# Substitutions in a minibinder against a DUF2283 domain-containing protein

The starting design is a helical minibinder of 81 residues, modelled against a bacterial DUF2283 domain-containing protein. Every structure and binding outcome described here is computed, not measured.

Target sequence: MKVKYSRDVDILSIRLSDDPFDHAEESEGIITHFSKQGKPVLLEIQGARDFLLSSITSLIEESEVTLP

Starting design: SEEEELLREFLELLGKAPDASPKEYAKFFKKRPKVAKFMLEKMGSKSLKKLYKKLGDEQMIEVLAAMMSTLMKEIAKELSQ

The predicted pose of the binder on its target:
């Protein structure tokens, strides 16, 4: 698994396989590339910092004990 | 409480950026696979949910750990400027 973050465009790329990709699906700023057999080979997350920070915030809120 | 301990451990990992490795994040999430699933669901894509079903818990935890390590390293570099 190879990971690259493109800071200028805020895109996190995660290569899951070296297999050639055939088609992609995009939903909500996330692009998943698939091989001809339907195997995920590359994941591209646009707005990656916002995605991660939002997820961290949600985890903190869910697990937060209200402190005086 | 368990929730306080989870938060404390998580914040300790975040505070180690850029020095926290993907393996350290993976170790944290392997103890708590429901937390890993919760975070991936909050990233909020049908594509990630579909990917989770194809890859399973272990590989998705490795994906999340790599995302955490890489992005927290970049955030730490920005704060040091």
């Amino acid at each position: 698994m190879k990971v690259k973050y493109s800071r200028d465009v805020d895109i996190l790329s995660i290569r899951l396989s070296d297999d050639p990709f055939d088609h992609a699906e995009e939903s909500e700023g996330i692009i998943t590339h698939f091989s001809k057999q339907g195997k995920p080979v590359l994941l591209e997350i646009q707005g990656a910092r916002d995605f991660l920070l939002s997820s961290i915030t949600s985890l903190i809120e869910e697990s937060e004990v209200t402190l005086p | 409480s368990e929730e306080e301990e989870l938060l404390r451990e998580f914040l300790e990992l975040l505070g180690k950026a850029p020095d926290a490795s993907p393996k350290e994040y993976a170790k944290f999430f392997k103890k708590r696979p429901k937390v890993a699933k919760f975070m991936l669901e909050k990233m909020g894509s049908k594509s990630l949910k579909k990917l989770y079903k194809k890859l399973g818990d272990e590989q998705m935890i490795e994906v999340l750990a790599a995302m955490m390590s890489t992005l927290m390293k970049e955030i730490a570099k920005e704060l040091s400027q």

Binder helices 1 and 3 rest on a target helix around Ile56 and Leu59. The following loop and helix 4 cover target Glu28, Ile30 and Pro40. Helix 5 lies between the target's strands and helix, with salt bridges to target Arg7 and Arg49. Below, residues belong to the binder unless marked as the target's.

## 1. Phe38 to Val, Lys54 to Ile, Glu78 to Met

Phe38 contacts target Ser58, Leu59 and Glu62. Lys54 meets target Phe34, Gly38 and Pro40, and Glu78 pairs with target Arg7 and Arg49. Together, the substitutions have a neutral influence on predicted binding, and the starting design stays.

The new side chains keep only target Leu59, Pro40 and Arg49, respectively. A new salt bridge from Lys42 to target Glu62 may offset the losses.

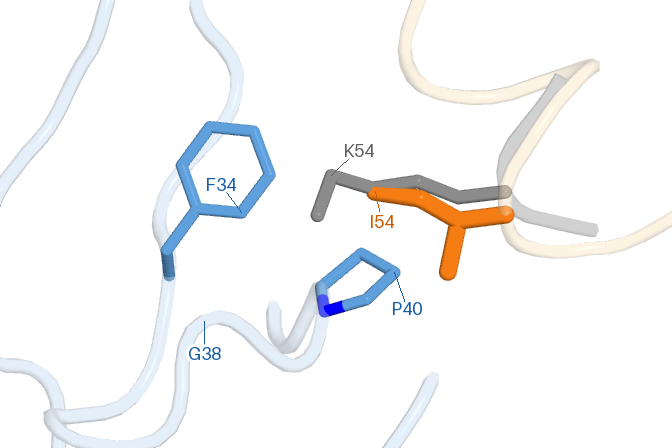
Lys54 (gray) to Ile (orange), with target Phe34, Gly38 and Pro40 (blue). Here and below, any dashes link polar atoms that lie close in one sampled model; a bond that most other predictions lack is treated as absent in the text.

## 2. Lys23 to Glu, Ser80 to Asn

Neither original residue consistently touches the target. The modelled interaction is essentially unaffected, and the candidate is set aside. Both replacements also stay off the interface, which probably explains the tolerance.

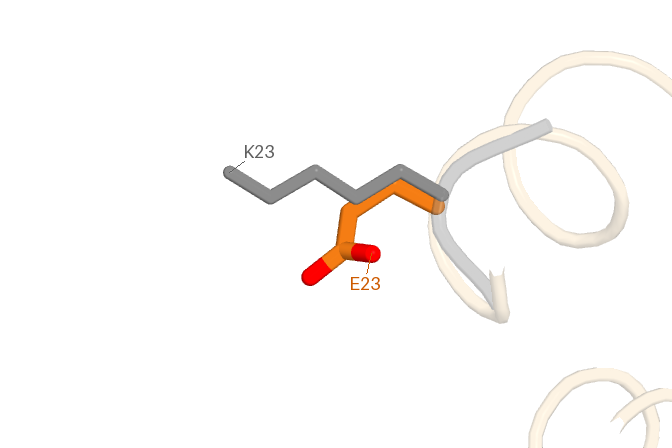
Lys23 to Glu, with no target residue near enough to draw.

## 3. Glu3 to Pro, Leu6 to Phe, Phe38 to Met

Glu3 and Leu6 graze target Ser63, while Phe38 lies along the target helix. Built from the starting design, this candidate is predicted to bind neither more strongly nor more weakly, and is not kept.

Pro3 reaches target Leu67 and Pro68, and Phe6 meets target Leu59 and Ser63. Met38 retains only target Glu62, so gains and losses may cancel.

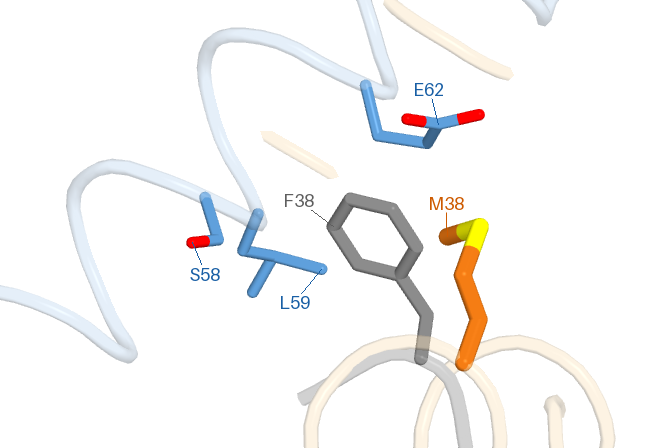
Phe38 to Met, with target Ser58, Leu59 and Glu62.

## 4. Glu3 to Asp, Met67 to Trp

Glu3 skims target Ser63, and Met67 rests on target strand residues Leu12, Ile14 and Ile45. Relative to the starting design, the pair makes a better predicted binder, which becomes the best design so far.

Asp3 contacts target Leu67. Trp67 gives up target Ile14 but adds target Ala48, Phe51 and Leu52, with a hydrogen bond to that alanine's backbone. The large indole, spanning strands and helix, plausibly helps, although neither substitution is tested alone.

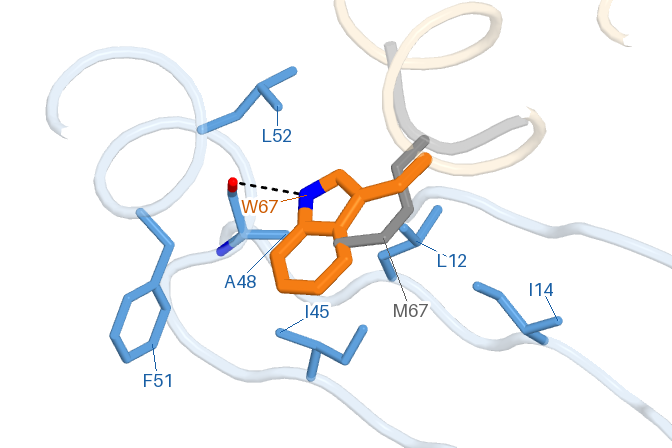
Met67 to Trp, with target Leu12, Ile14, Ile45, Ala48, Phe51 and Leu52.

## 5. Val35 to Leu, Met39 to Leu

Val35 brushes target Leu59, and Met39 contacts target Ser55. The substitutions are predicted to leave binding about unchanged and are dropped.

Leu35 loses contact and Leu39 only grazes target Leu59. New contacts nearby, including Ser45 with target Phe51, may compensate.

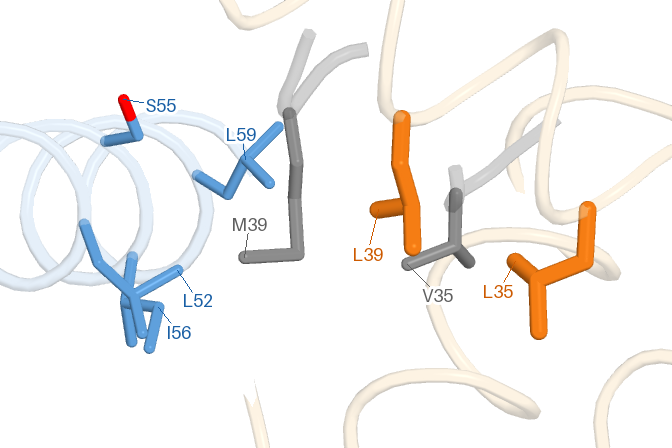
Val35 to Leu and Met39 to Leu, with target Leu52, Ser55, Ile56 and Leu59.

## 6. Val63 to Ala, Glu78 to Asp

Val63 lightly touches target Met1, Ile14, Leu16 and Leu43, while Glu78 bridges target Arg7 and Arg49. With both shortened, computed affinity falls, and the candidate is rejected.

Asp78 keeps both salt bridges, whereas Ala63 reaches only target Met1. Poorer coverage of this hydrophobic patch is a possible cause, though Asp78 may contribute.

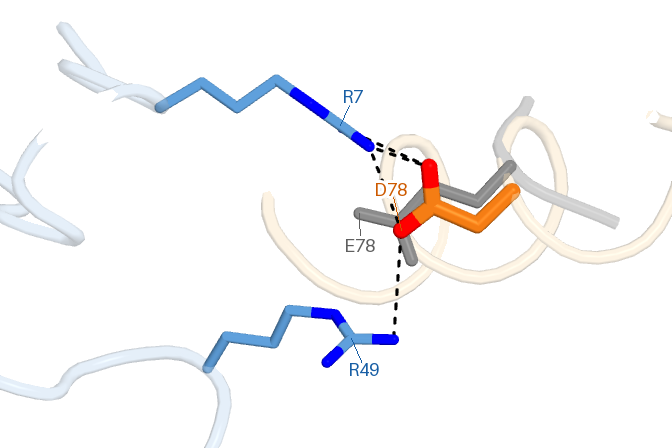
Glu78 to Asp, with target Arg7 and Arg49.

## 7. Leu71 to Ile, Met72 to Leu

Leu71 sits among target Tyr5, Leu12, Arg49 and Leu52, and Met72 just reaches target Ile56. These interface substitutions have little influence on predicted binding and are not retained.

Ile71 trades target Leu12 for target Ala48, and Leu72 makes no lasting contact. Similar hydrophobic coverage at position 71 probably suffices.

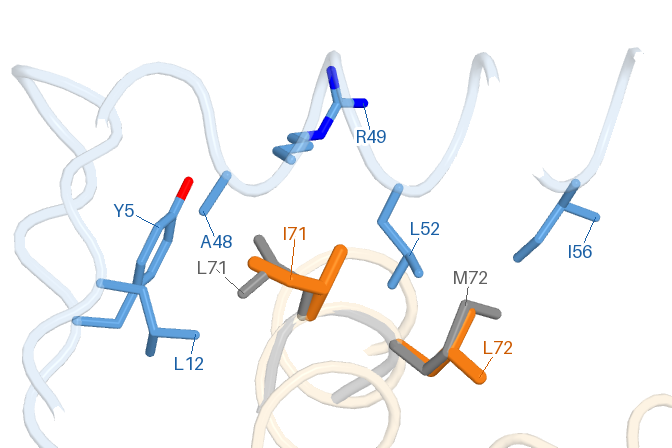
Leu71 to Ile and Met72 to Leu, with target Tyr5, Leu12, Ala48, Arg49, Leu52 and Ile56.

## 8. Met43 to Phe, Trp67 to Met

Met43 contacts target Phe51, Leu52 and Ser55, while Trp67 spans the target's strands and helix. The modelled interaction suffers, so the best design so far stands.

Both positions lose target Leu52, and Met67 also loses the contact and hydrogen bond with target Ala48. This fits a role for the indole, without excluding a cost from Phe43.

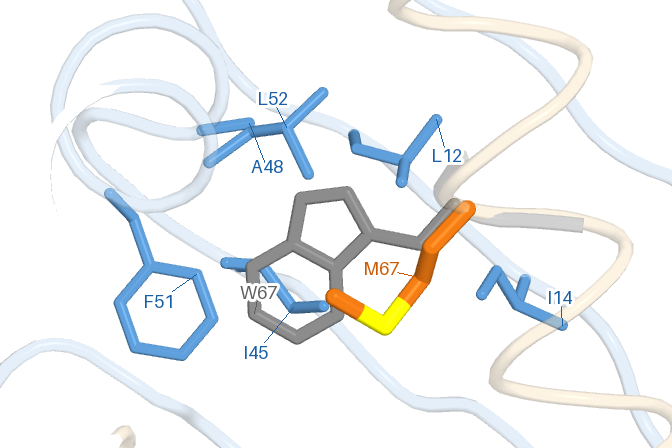
Trp67 to Met, with target Leu12, Ile14, Ile45, Ala48, Phe51 and Leu52.

## 9. Phe10 to Leu, Met43 to Pro

Phe10 covers target Ile56 and Leu59, and Met43 meets target Phe51, Leu52 and Ser55. Built from the best design so far, this candidate is neither a stronger nor a weaker predicted binder, and is set aside.

Leu10 only brushes target Leu59, and Pro43 disengages. Leu6 and Val35 pick up target Leu59, but the contacts do not readily explain why a proline is tolerated in this helix.

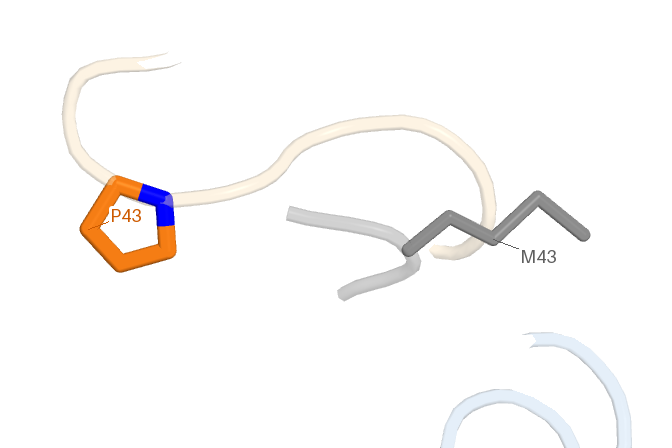
Met43 to Pro, with the old binder overlaid on the new pose and no target residue near enough to draw.

## 10. Phe10 to Asn, Leu14 to Glu

Phe10 lies against target Ile56 and Leu59, and Leu14 grazes the former. Relative to the best design so far, the substitutions make a poorer predicted binder and are discarded.

Asn10 scarcely reaches target Leu59, and Glu14 has no stable partner. Leu10 shed similar contacts without penalty in candidate 9, so polarity beside a hydrophobic surface is a likelier cause than lost contact alone.

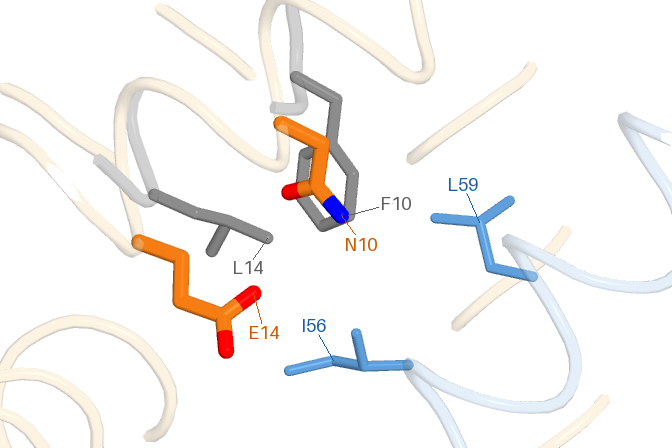
Phe10 to Asn and Leu14 to Glu, with target Ile56 and Leu59.

## 11. Ser45 to His, Ala66 to Leu

Ser45, in the loop, hydrogen-bonds to target Glu28, and Ala66 skims target Met1 and Val3. The pair is predicted to leave binding much the same and is not adopted.

His45 bonds to the backbone of target Glu28 and touches target Ile30 and Phe51. Leu66 meets target Met1 and Ile14. Why the added contacts bring no gain is unclear.

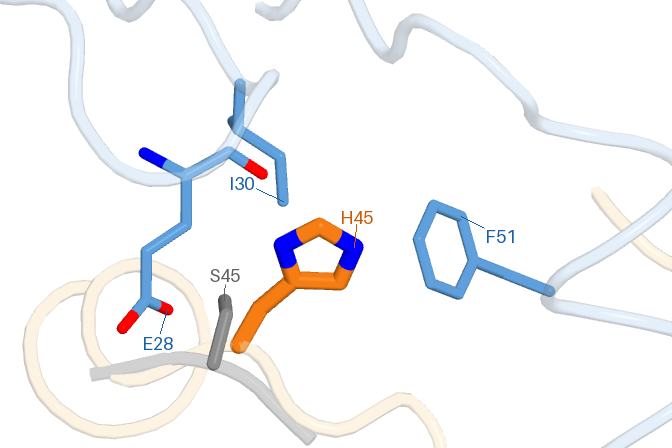
Ser45 to His, with target Glu28, Ile30 and Phe51.

## 12. Ser45 to Ala, Glu74 to Asp

Ser45 bonds to target Glu28, and Glu74 leans on target Tyr5. With these substitutions, computed affinity rises, giving a new best design so far.

Ala45 loses the hydrogen bond but fits against target Glu28 and Phe51. Asp74 keeps target Tyr5 and adds a salt bridge to target Arg7. Either the nonpolar loop contact or the better-placed carboxylate could account for the gain.

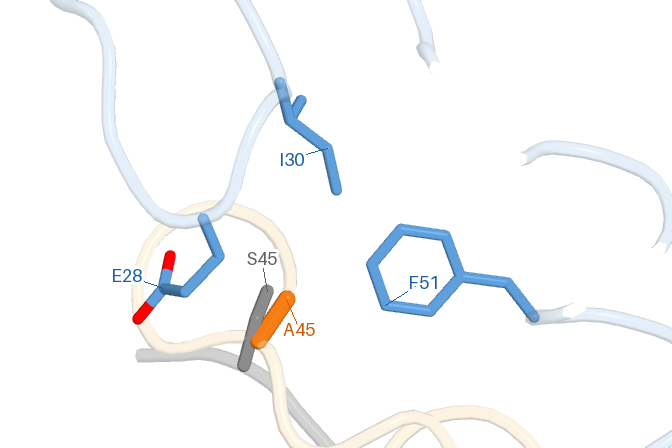
Ser45 to Ala, with target Glu28, Ile30 and Phe51.

## 13. Ser47 to Gly, Val63 to Ile

Ser47, early in helix 4, hydrogen-bonds to target Glu28, and Val63 loosely covers the patch around target Leu16. The substitutions disfavor predicted binding and are dropped.

Gly47 bonds through its backbone to target Ser27 instead, while Ile63 settles against target Leu16 and Leu43. Glycine lacks the hydroxyl and tends to loosen helices, making it the likelier liability.

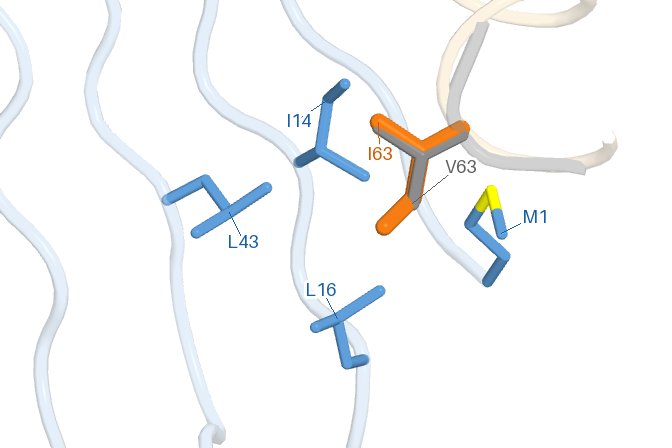
Val63 to Ile, with target Met1, Ile14, Leu16 and Leu43.

## 14. Lys23 to Glu, Ser47 to Gly

Lys23 lies off the interface, while Ser47 bonds to target Glu28. The modelled interaction suffers, and the candidate is rejected.

Glu23 remains out of contact, and Gly47 again switches to target Ser27. Because Glu23 was tolerated in candidate 2, the glycine probably carries the cost.

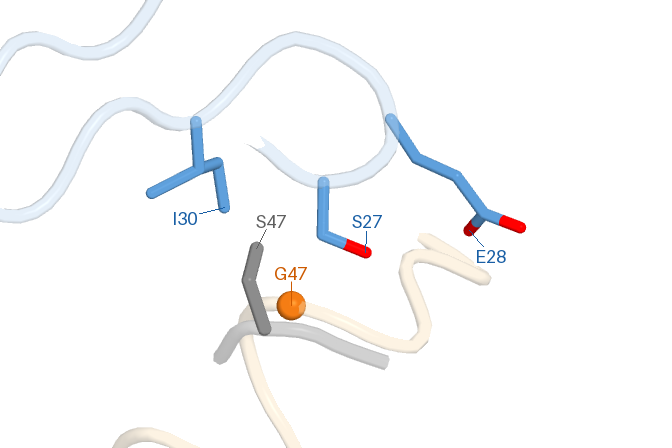
Ser47 to Gly, with target Ser27, Glu28 and Ile30.

## 15. Glu41 to Asp, Lys42 to Gln

In helix 3, Glu41 has no regular target partner and Lys42 contacts target Ser58. Built from the best design so far, this candidate is a far weaker predicted binder and is discarded.

Neither replacement engages the target, and helix 1 contacts shift, with Asp3 losing a hydrogen bond to target Thr66. Aspartate's low helix propensity may matter, but the contacts do not explain so large a drop.

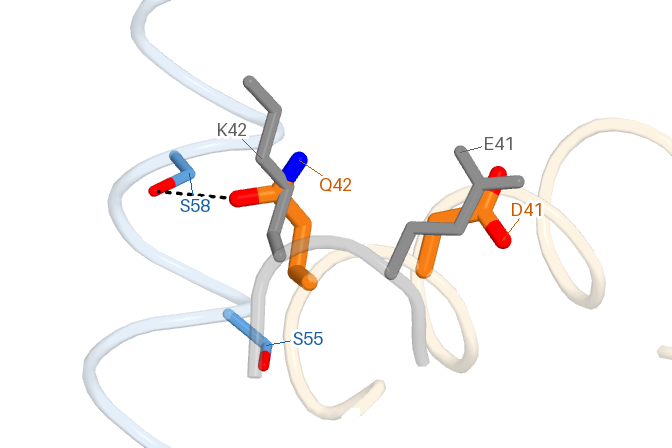
Glu41 to Asp and Lys42 to Gln, with target Ser55 and Ser58.

## 16. Phe38 to Ile, Leu55 to Val, Val63 to Phe

Phe38 contacts target Ser58, Leu59 and Glu62, Leu55 meets target Pro40, and Val63 grazes target Met1, Ile14, Leu16 and Leu43. Relative to the best design so far, the substitutions make a much poorer predicted binder and are not kept.

Ile38 retains only target Leu59, Val55 keeps its partner, and Phe63 presses on the whole patch. A similar loss at position 38 was tolerated in candidate 1, so crowding by Phe63 or helix strain from two β-branched residues may be responsible.

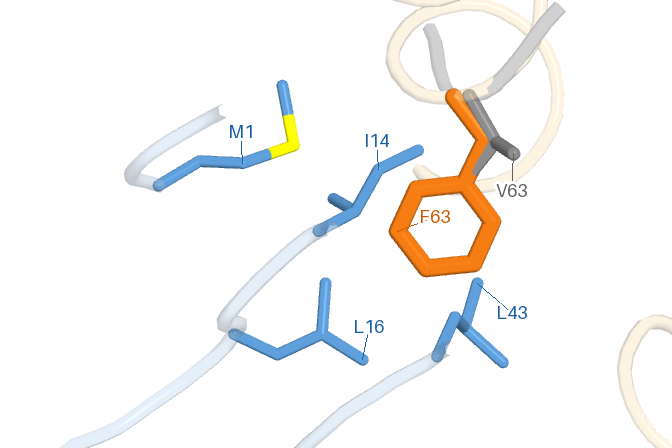
Val63 to Phe, with target Met1, Ile14, Leu16 and Leu43.

## 17. Lys42 to Arg, Trp67 to Met

Lys42 touches target Ser58, and Trp67 contacts target Leu12, Ile45, Ala48, Phe51 and Leu52. The pair is predicted to weaken binding greatly and is rejected.

Arg42 hydrogen-bonds to target Ser58, but Met67 keeps only target Leu12. As in candidate 8, removing the indole is the likely cause, although it is not isolated.

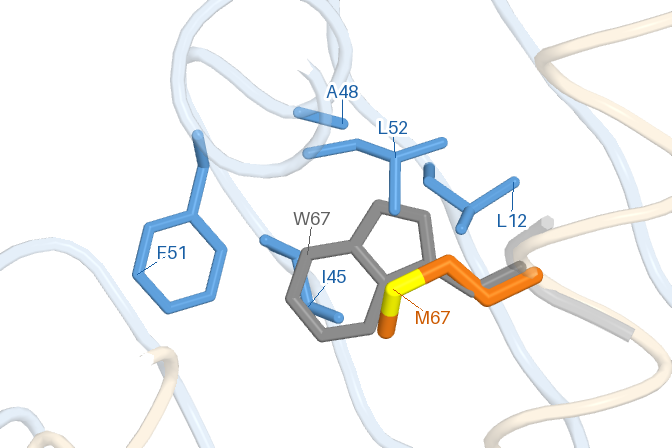
Trp67 to Met, with target Leu12, Ile45, Ala48, Phe51 and Leu52.

## 18. Leu6 to Met, Lys42 to Gln, Val63 to Ile

Leu6 brushes target Ser63, Lys42 meets target Ser58, and Val63 sits loosely near target Leu16. With these substitutions, computed affinity rises, and all three are kept.

Met6 reaches target Leu59, Gln42 contacts target Ser55 and Ser58, and Ile63 rests on target Leu16. Closer packing may explain the gain. Gln42 and Ile63 each appeared in weaker candidates, suggesting that the accompanying substitutions matter.

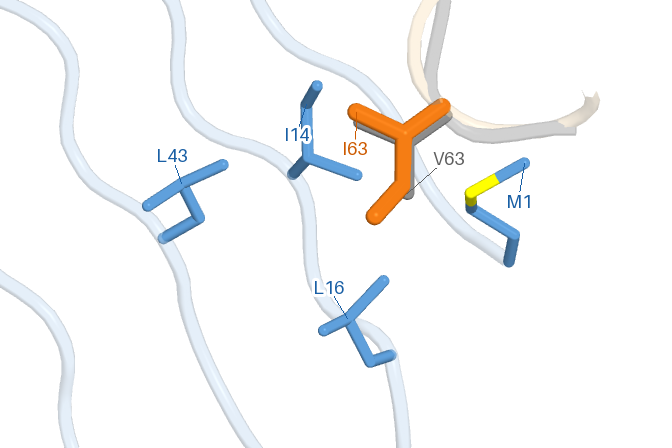
Val63 to Ile, with target Met1, Ile14, Leu16 and Leu43.

## The final design and what the target favors

Candidate 18 is the best overall, with a confidently modelled interface and far better predicted binding than the start. It carries Asp3, Met6, Gln42, Ala45, Ile63, Trp67 and Asp74.

Final design: SEDEEMLREFLELLGKAPDASPKEYAKFFKKRPKVAKFMLEQMGAKSLKKLYKKLGDEQMIEILAAWMSTLMKDIAKELSQ

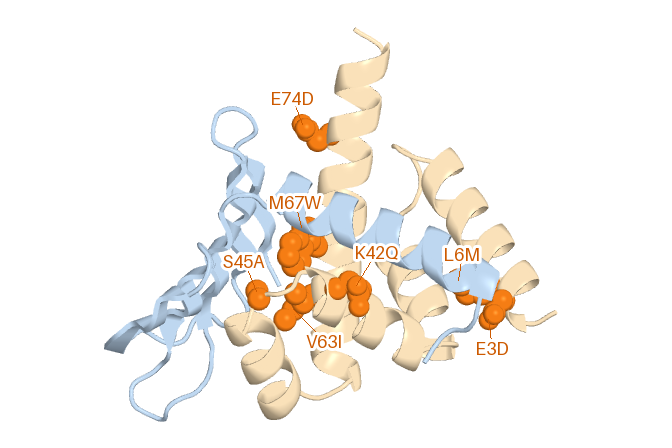
The final complex, with the target pale blue, the binder pale orange and side chains that differ from the start as orange spheres.

The predictions favor tryptophan at binder position 67, bridging the target's strands and helix and bonding to the backbone of target Ala48, with an aliphatic residue nearby at 71. They also favor nonpolar residues at 6, 10 and 14 over target Ile56 and Leu59, and acidic residues at 74 and 78 facing target Arg7 and Arg49, although the charge at 78 appears dispensable. Alanine suits position 45 beside target Phe51, and a medium aliphatic residue suits 63 beside target Leu16.

The predictions argue against methionine at 67, glycine at 47 and polar residues at both 10 and 14. Less firmly, they disfavor aspartate at 41 and alanine or phenylalanine at 63. Since every candidate combines substitutions, each of these single-position preferences is an inference.